The target is a KTSC domain-containing protein from Sphingomonadales.

Target sequence: MRAAKLNSSAIARILYDDEARTLSIWFHGSGRYVYFDVPREVFDSLRDAPSAGLYFRDKVKGRYRCISDPDRKRFRPADAA

Starting nanobody, numbered sequentially along the chain: QVQLQESGGGLVQAGGSLRLSCAASGHTSNVYIYGWFRQAPGKEREFVGAINTKAGTTSYADSVKDRFTISRDNAKNTVYLEMNNLKPEDTAVYYCAADGNRYDDDDDDGNKFYWGQGTQVTVSS

Predicted starting complex, target first:
């Protein structure tokens, strides 16, 4: 499992499950989407992209099957006591 | 804390049909995303399809779309994979997976799928 919190106006957090080959994306103000059959390199590039939102639009959106999880609208911060 | 058990695998002729079941037990009250995956010998595990059991929405790999259907029985905590018009290339071990509610856990350990043991599907000519 690989996780990153992003400095992006569109994307708050991403998570990659190496075993399942899934990319989870939490968008600001909305829930999580799970993308399937995603190469690890796509996670790495999204994490390191100058604009995660543009990278997602150009390289992820519409390329991979996904399912929405609207009941997960934000991730919990590590210090949310 | 979710246990998954697949059943319904077996040998079937090409063009035939089979229904797999995935029974979930344990702490399932906030587990909404279930997936079916498969792995043929010498290949990587690949996505077959998924369901959000609360919303009722589904998503399918292109290779199985229009042939496979995922459904649920929420009273039994069971997800089904109905496979129609089976082809030899569908031969694989089929796994059920559950993606728990990750809202309460933002660490890597809390954000992984729970997996069943797998059930063999063999499609012969």
């Amino acid at each position: 499992m690989r996780a990153a919190k992003l400095n992006s106006s569109a994307i708050a957090r991403i998570l990659y499950d190496d075993e399942a080959r899934t990319l989870s994306i939490w968008f600001h103000g909305s829930g999580r989407y799970v993308y399937f059959d995603v190469p690890r390199e796509v996670f790495d590039s999204l994490r390191d992209a100058p604009s995660a939102g543009l990278y997602f639009r150009d390289k992820v959106k519409g390329r991979y099957r996904c399912i929405s999880d609207p009941d997960r609208k934000r991730f919990r911060p590590a210090d949310a006591a | 804390q979710v246990q998954l058990q697949e059943s319904g695998g077996g040998l079937v002729q090409a063009g035939g049909s089979l229904r797999l079941s995935c029974a979930a037990s344990g702490h399932t009250s906030n587990v909404y995303i279930y997936g079916w995956f498969r792995q043929a010998p010498g290949k990587e595990r690949e996505f077959v399809g998924a369901i959000n059991t609360k919303a009722g929405t589904t998503s399918y790999a292109d290779s199985v779309k229009d042939r496979f259907t995922i459904s649920r029985d929420n009273a039994k905590n069971t997800v089904y994979l109905e496979m129609n018009n089976l082809k030899p290339e569908d031969t694989a071990v089929y796994y059920c997976a559950a993606d728990g509610n990750r809202y309460d856990d933002d660490d890597d350990d809390g954000n992984k799928f729970y997996w069943g043991q797998g059930t063999q599907v063999t499609v012969s000519s």

All structures and binding changes here come from a computational model that evaluates predicted interfaces; none is measured.

## Variant 1

Changing Thr53 to Val and Ala55 to Leu in CDR2, and Asn111 to Phe in CDR3, is predicted to bind the target more tightly than the starting template. Asn111 touches only target Leu15, whereas Phe111 also reaches Trp26, Arg32 and Arg72. An aromatic ring plausibly suits this patch because it can lie against both nonpolar and arginine side chains. Leu55 adds contact with target Pro70, while position 53 stays clear. This variant becomes the template.

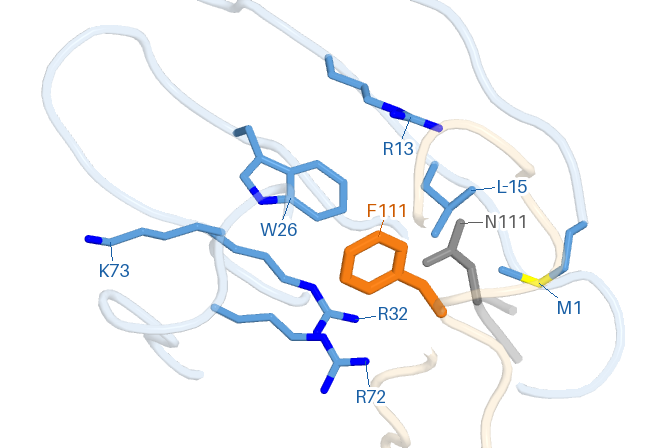
Asn111 to Phe beside target Leu15, Trp26, Arg32 and Arg72, with the old side chain gray, the new one orange and target residues blue. Only one of the repeated predictions is pictured each time, with dashes for its possible hydrogen bonds; only those that persist from model to model count as bonds in the text.

## Variant 2

Relative to the template, Ile51 to Leu, Asn52 to His and Ser59 to Arg in CDR2, with Lys112 to Tyr in CDR3, make the predicted interaction much weaker. No reliable complex emerges. In the template, Asn52 and Ser59 hydrogen-bond to the target backbone at Ser68 and Cys66, respectively. Larger residues may crowd that strand, but the cause is unresolved.

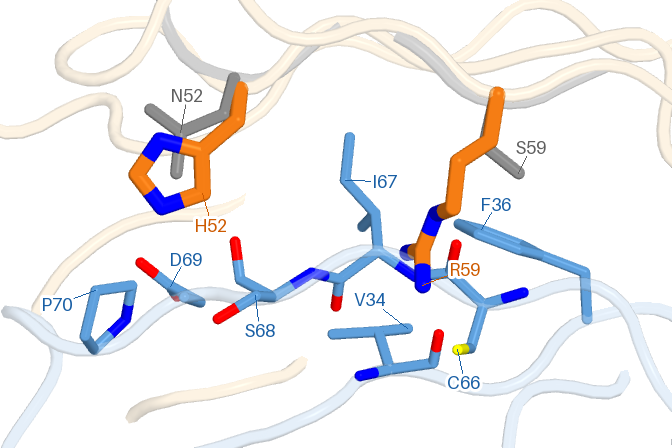
Ser59 to Arg and Asn52 to His, overlaid on the template pose near target Cys66, Ile67 and Ser68.

## Variant 3

With Asn52 to Thr and Thr58 to Leu in CDR2, plus Gly100 to Ser and Asp106 to Asn in CDR3, the design performs on par with the template in the model. The binder shifts. Thr52 keeps contact with target Ile67 but lacks the hydrogen bond to Ser68, suggesting that this bond is dispensable. The other three positions remain peripheral, and the template is kept.

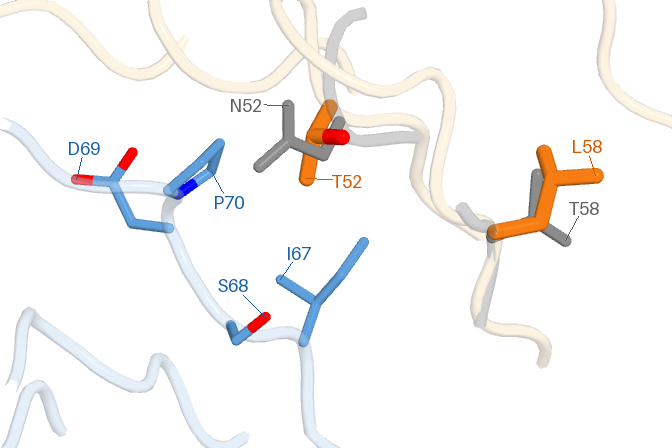
Asn52 to Thr and Thr58 to Leu near target Ile67 and Ser68.

## Variant 4

The variant carrying Asn52 to Leu, with Gly110 to Met and Phe113 to Trp in CDR3, is expected to bind about as tightly as the template. Phe113 covers target Ala20 and Thr22; the larger Trp also reaches Asp17 and Phe36 and hydrogen-bonds to Thr22. Leu52 exchanges the Ser68 hydrogen bond for contact with target Asp69, and Met110 only grazes Arg13. Lost CDR1 contacts may offset the gains. The template stays.

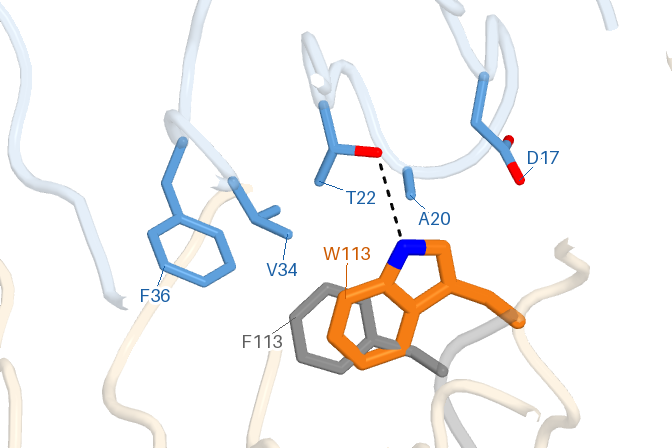
Phe113 to Trp among target Asp17, Ala20, Thr22 and Phe36.

## Variant 5

Combining Tyr32 to Ala in CDR1 and Asp109 to Glu in CDR3 with Asn52 to Leu and Phe113 to Trp strengthens the predicted interaction. Trp113 makes the same broad contacts as before, and Leu52 lies against target Asp69. Ala32 gives up the tyrosine's contact with target Asp71, while the longer Glu109 reaches Ala3. Since variant 4 shares Leu52 and Trp113, the advantage probably involves Ala32, Glu109 or retaining Gly110. This is the new template.

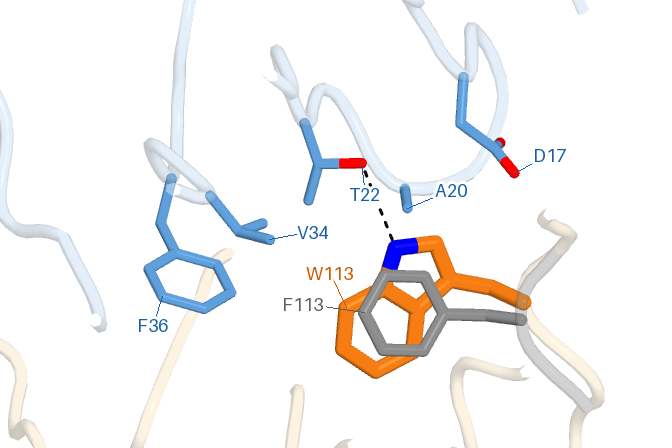
Phe113 to Trp with target Asp17, Ala20, Thr22, Val34 and Phe36.

## Variant 6

A design with Ala32 to Lys, Leu52 to Val, Asp106 to Asn and Phe111 to Ile fares worse than the template in the model. Ile111 touches target Leu15, Trp26 and Arg72 but misses Arg32, and its branched chain may fit less well than a flat ring. Val52 moves from target Asp69 to Ile67, and Asn106 loses Phe75. Lys32 reaches target Asp71 but also lies against the like-charged Arg72.

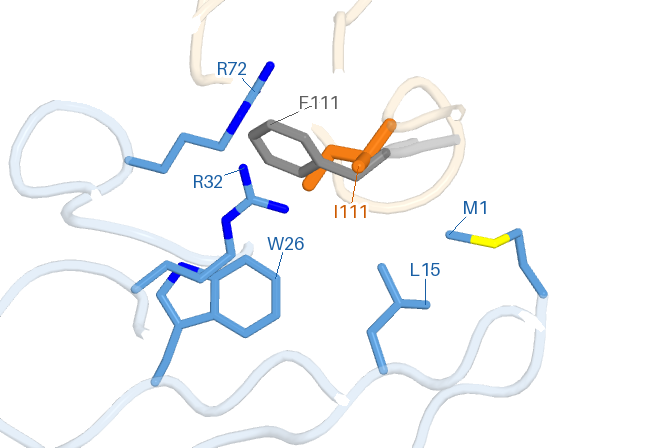
Phe111 to Ile near target Leu15, Trp26, Arg32 and Arg72.

## Variant 7

The variant with Ala50 to Phe, Ile51 to Val and Leu52 to Tyr in CDR2, plus Asp106 to Arg, is predicted to bind far less tightly. Phe50 adds target Ile67 to the alanine's Phe36 contact, and Tyr52 hydrogen-bonds to Asp69. However, binder Ile33 loses target Val34 and Ile67, and neither Val51 nor Arg106 holds a contact. The two rings may displace a neighbor that already fits.

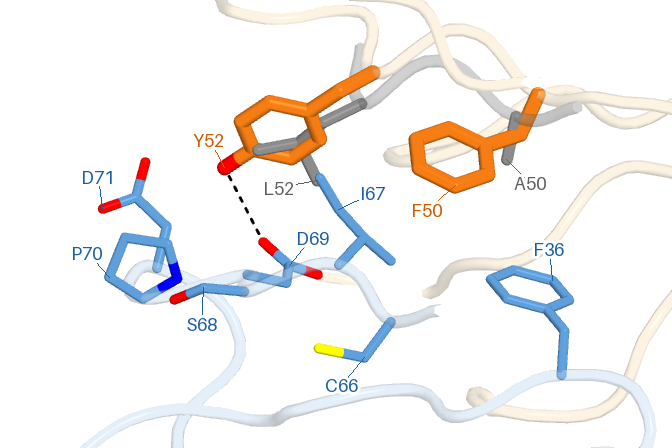
Leu52 to Tyr and Ala50 to Phe near target Phe36, Ile67 and Asp69.

## Variant 8

Three CDR3 mutations, Asp99 to Phe, Asp108 to Thr and Phe111 to Leu, leave the predicted interaction neither stronger nor weaker. The pose shifts, salt bridges to target Arg32 and Arg13 disappear, and Leu111 retains only Trp26. Phe99 now covers target Leu15, Arg32 and Val34, so a ring supplied from another position may compensate. The template is unchanged.

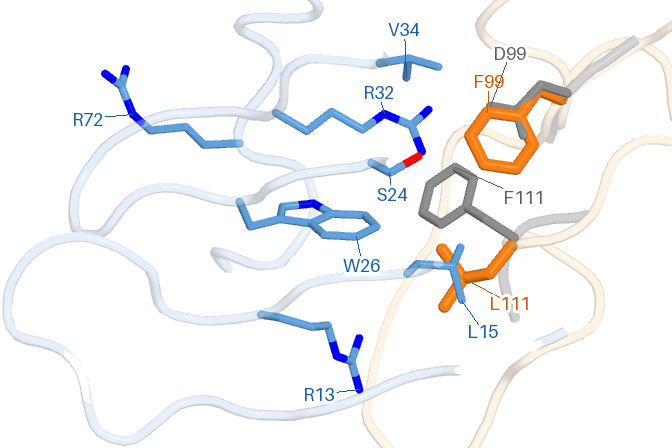
Phe111 to Leu and Asp99 to Phe near target Leu15, Trp26, Arg32 and Val34.

## Variant 9

With Ala50 to Trp, Ile51 to Tyr, Ser59 to Asp and Phe111 to Met, modelled performance falls far below the template's. Asp59 trades the backbone hydrogen bond at target Cys66 for a salt bridge with Arg65, Met111 loses Arg72, and Tyr51 makes no lasting contact. As in variant 7, a ring at position 50 reaches target Ile67 while binder Ile33 loses Val34, again suggesting crowding.

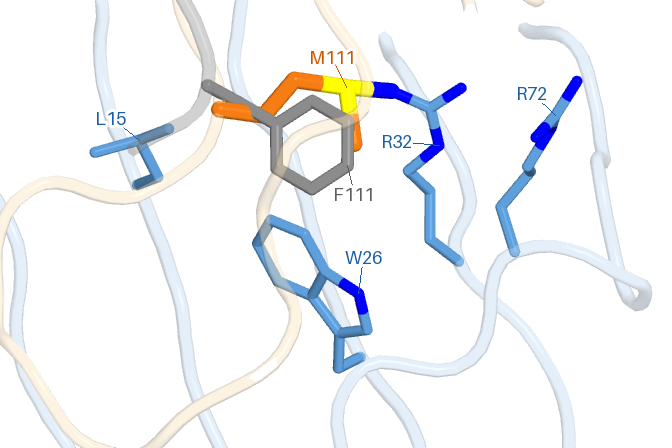
Phe111 to Met beside target Trp26, Arg32 and Arg72.

## Variant 10

The variant bearing Ser59 to Gln, Asp106 to Gln, Asp108 to Ser and Trp113 to Ser is expected to bind much less tightly. The binder reorients: Ser113 hydrogen-bonds to the backbone of target Ser68, while Gln59 leaves Cys66 and skims the Ala20 and Thr22 patch vacated by the tryptophan. Positions 106 and 108 lose their contacts. Removing several anchors together probably undermines the original pose.

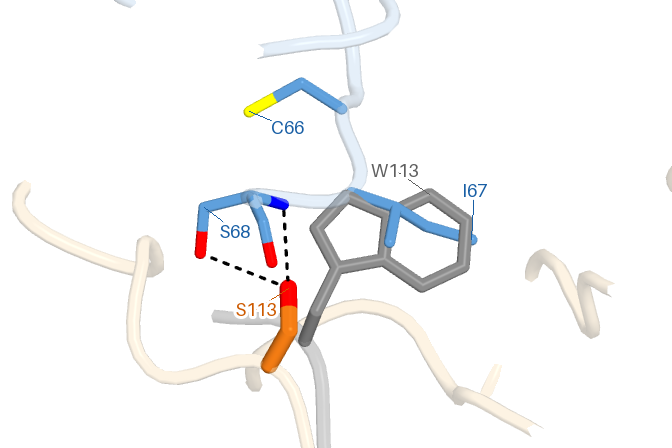
Trp113 to Ser near target Cys66, Ile67 and Ser68, with the template overlaid on the new pose.

## Variant 11

Ala32 to Asn, Phe111 to Asp and Trp113 to Phe together weaken the predicted interaction. Asn32 hydrogen-bonds to target Asp69, and Asp111 forms salt bridges with Arg32, Arg72 and Arg74. Phe113, however, loses target Ala20, Phe36 and the hydrogen bond to Thr22. Charged groups are costly to remove from water, which may be why the new pairs do not repay the lost aromatic surface.

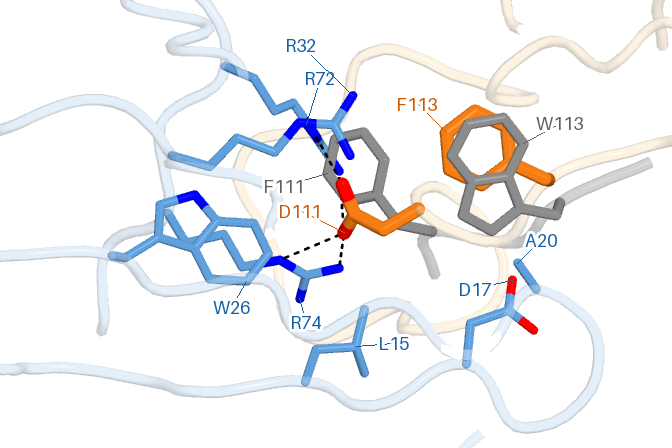
Phe111 to Asp and Trp113 to Phe, with target Asp17, Trp26, Arg32, Arg72 and Arg74.

## Variant 12

A CDR3 carrying Asn101 to Leu, Arg102 to Phe, Asp107 to Gly and Gly110 to Met outperforms the template in the model. None of the original four holds a contact. Now Phe102 rests on target Met1, Leu101 and Met110 brush the surface, and Gly107 stays free. Binder Asp108 switches its salt bridge from target Arg13 to Lys5, while the backbones of Glu109 and Trp113 hydrogen-bond to target Arg13 and Asp17, respectively. The loop may simply sit better. This variant becomes the template.

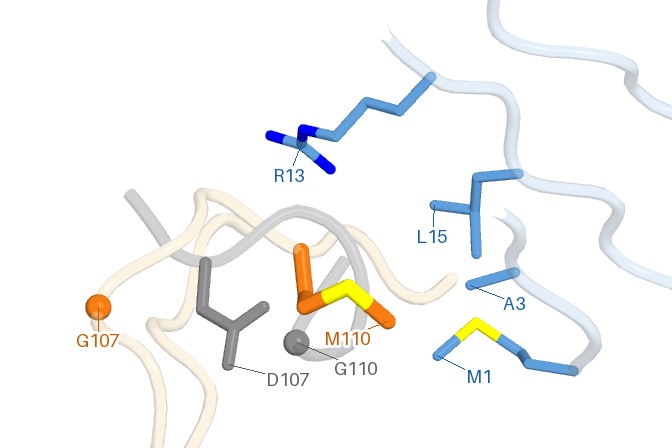
Asp107 to Gly and Gly110 to Met near target Met1, Ala3, Arg13 and Leu15, with the previous template overlaid on the new pose.

## Variant 13

The variant with Ile33 to Gln in CDR1, Lys54 to Tyr and Ser59 to Trp in CDR2, and Lys112 to Asn is predicted to bind far less tightly. Its pose is too uncertain to interpret. The mutations remove residues that meet target Val34 (Ile33), Cys66 and Ile67 (Ser59), and Met1 (Lys112). Variant 2, likewise without a reliable pose, also enlarges Ser59 and replaces Lys112, making both suspects.

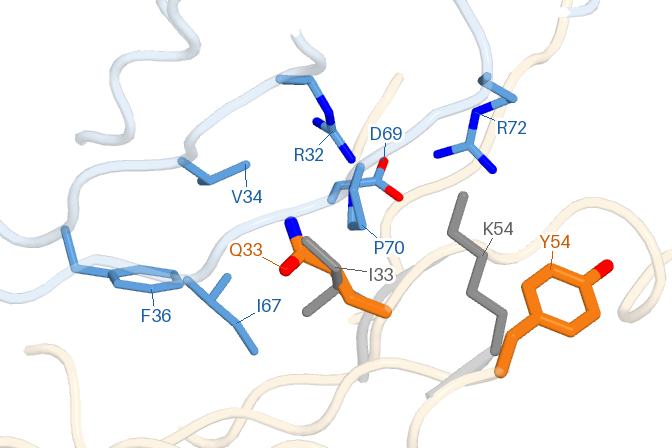
Lys54 to Tyr and Ile33 to Gln, overlaid on the template pose near target Val34, Asp69 and Arg72.

## Variant 14

Ser59 to Asp, Leu101 to Gly, Asp106 to Trp and Glu109 to Phe make the computed interaction much weaker. Asp59 keeps the hydrogen bond to target Cys66 and pairs with Arg65, Trp106 reaches Arg76, and Phe109 still touches Arg72. Yet CDR3 loses its polar links to target Lys5, Arg13 and Asp17, along with Leu101's light contact. Removing two acids near a basic surface may unsettle the loop.

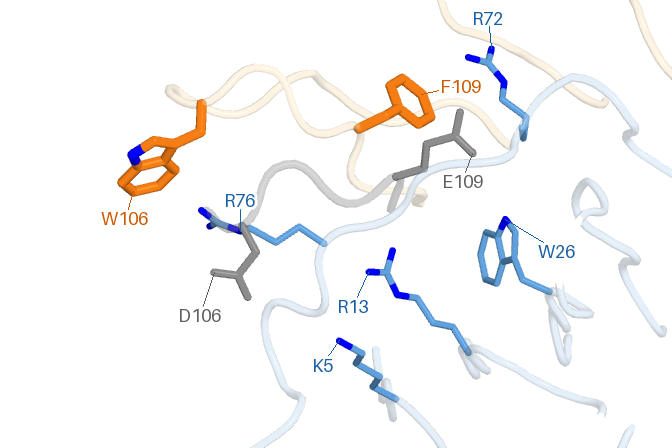
Glu109 to Phe and Asp106 to Trp near target Arg13, Arg72 and Arg76.

## Variant 15

With Ile33 to Ser, Glu109 to Thr, Met110 to Ile and Phe111 to Gln, the design does worse than the template in the model. Ser33 loses target Val34, Gln111 leaves Trp26 and Arg72, and Ile110 only skims Met1. Thr109 keeps the backbone bond to target Arg13 and gains Trp26 and Arg74, but this apparently cannot replace the hydrophobic packing at positions 33 and 111.

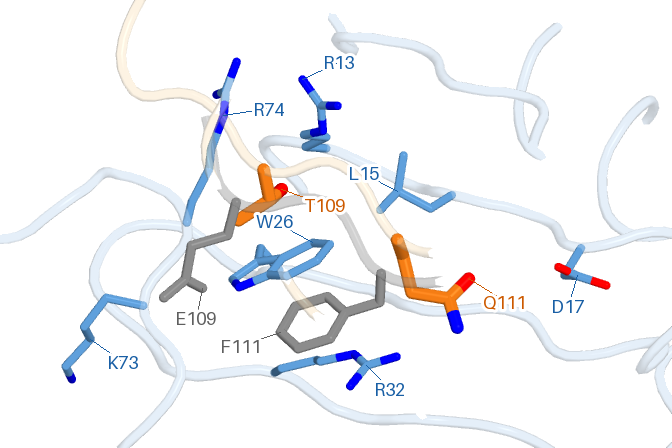
Glu109 to Thr and Phe111 to Gln near target Arg13, Trp26, Arg32 and Arg74.

## Variant 16

The variant with Ile51 to Trp, Glu109 to Lys and Lys112 to Phe is expected to bind much less tightly. Lys109 loses target Arg13 and Arg72, plausibly through charge repulsion, and binder Asp108 loses its salt bridge with target Lys5. Phe112 still touches target Met1. Trp51, like the isoleucine, only grazes target Ile67, so any cost there may arise within the nanobody.

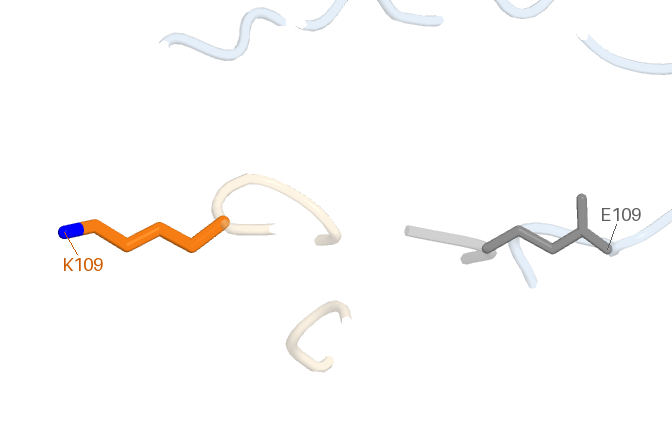
Glu109 to Lys, with the template overlaid on the new pose and no target residue close enough to show.

## Variant 17

Ile33 to Trp, Lys54 to Ile, Asp106 to Tyr and Glu109 to Trp greatly weaken the predicted interaction. Trp33 leaves target Val34 for Ile67 and Ser68, while binder Ala50 and Leu52 lose target Phe36 and Asp69, as though displaced by the ring. Trp109 exchanges target Arg13 and Arg72 for Arg74 and Phe75. Ile54 and Tyr106 add no firm contact.

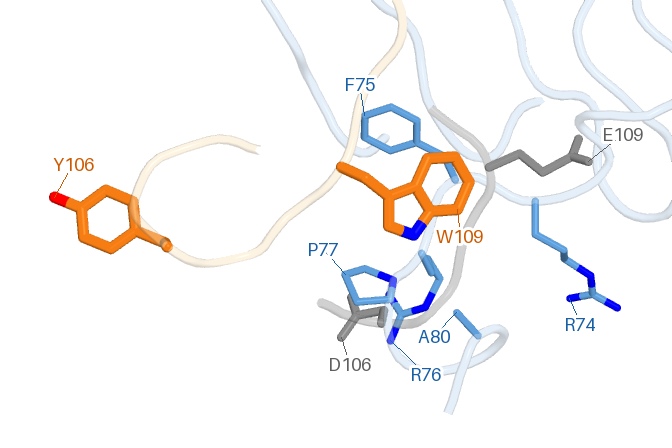
Glu109 to Trp and Asp106 to Tyr near target Arg74, Phe75 and Arg76, with the template overlaid on the new pose.

## Variant 18

A design with Thr58 to Val, Ser59 to Ile, Asp108 to Gln and Trp113 to Thr performs far worse than the template in the model. Thr113 hydrogen-bonds to target Asp17 but no longer covers Ala20, Thr22 or Phe36, and Gln108 loses Lys5. Val58 makes no lasting contact. Ile59 touches more residues but cannot form serine's hydrogen bond to target Cys66, and it may displace framework Phe47 and Asp62, which both lose target Arg65.

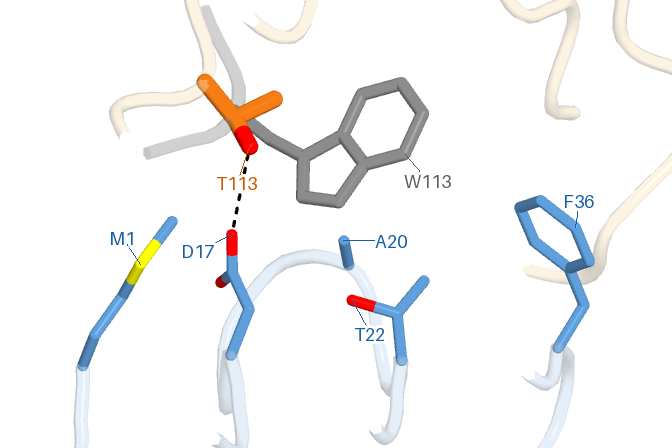
Trp113 to Thr among target Asp17, Ala20, Thr22 and Phe36.

## What the target asks of a binder

The best design is variant 12, which also carries the mutations of variants 1 and 5. It has a confidently modelled interface and is predicted to bind far more tightly than the starting nanobody.

Final sequence: QVQLQESGGGLVQAGGSLRLSCAASGHTSNVAIYGWFRQAPGKEREFVGAILVKLGTTSYADSVKDRFTISRDNAKNTVYLEMNNLKPEDTAVYYCAADGLFYDDDGDEMFKWYWGQGTQVTVSS

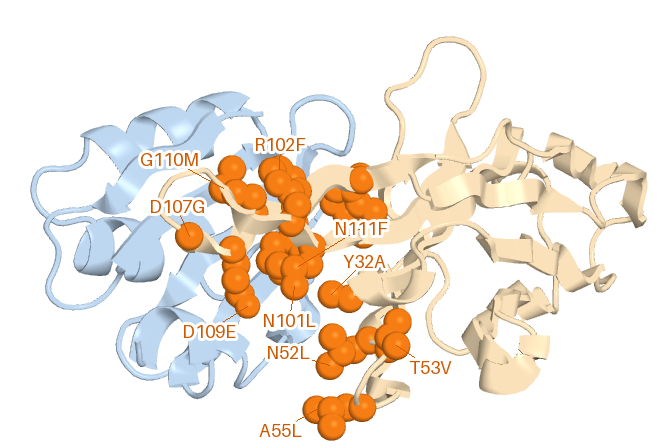
The final complex, with the target pale blue, the binder pale orange and side chains that differ from the start as orange spheres.

Because mutations are always combined, individual preferences remain inferences. The predictions favor two aromatic anchors in CDR3: Phe111 against target Trp26, Arg32 and Arg72, and Trp113 across Asp17, Ala20, Thr22 and Phe36. Smaller residues at these positions accompany weaker predicted binding, except for Leu111 when Phe99 supplies another ring. Around the anchors, the model favors acids at binder positions 108 and 109, facing basic target residues, and a hydrophobic Phe102 at target Met1. Position 99 appears to accept either an acid or a ring beside target Arg32.

Elsewhere, the predictions favor modest side chains: Ile33 on target Val34, Ala50 on Phe36, Leu52 by Asp69, Leu55 on Pro70 and Ser59 at the Cys66 backbone. Framework Phe37, Phe47, Asp62 and Trp115 complete the interface at target Phe36, Arg65, Glu19 and Ala20. The model disfavors designs with rings at binder positions 33, 50 or 52, a positive charge at 109, or replacements for Ile51, Lys54, Ser59 or Lys112. Above all, it favors new contacts that leave the established ones in place.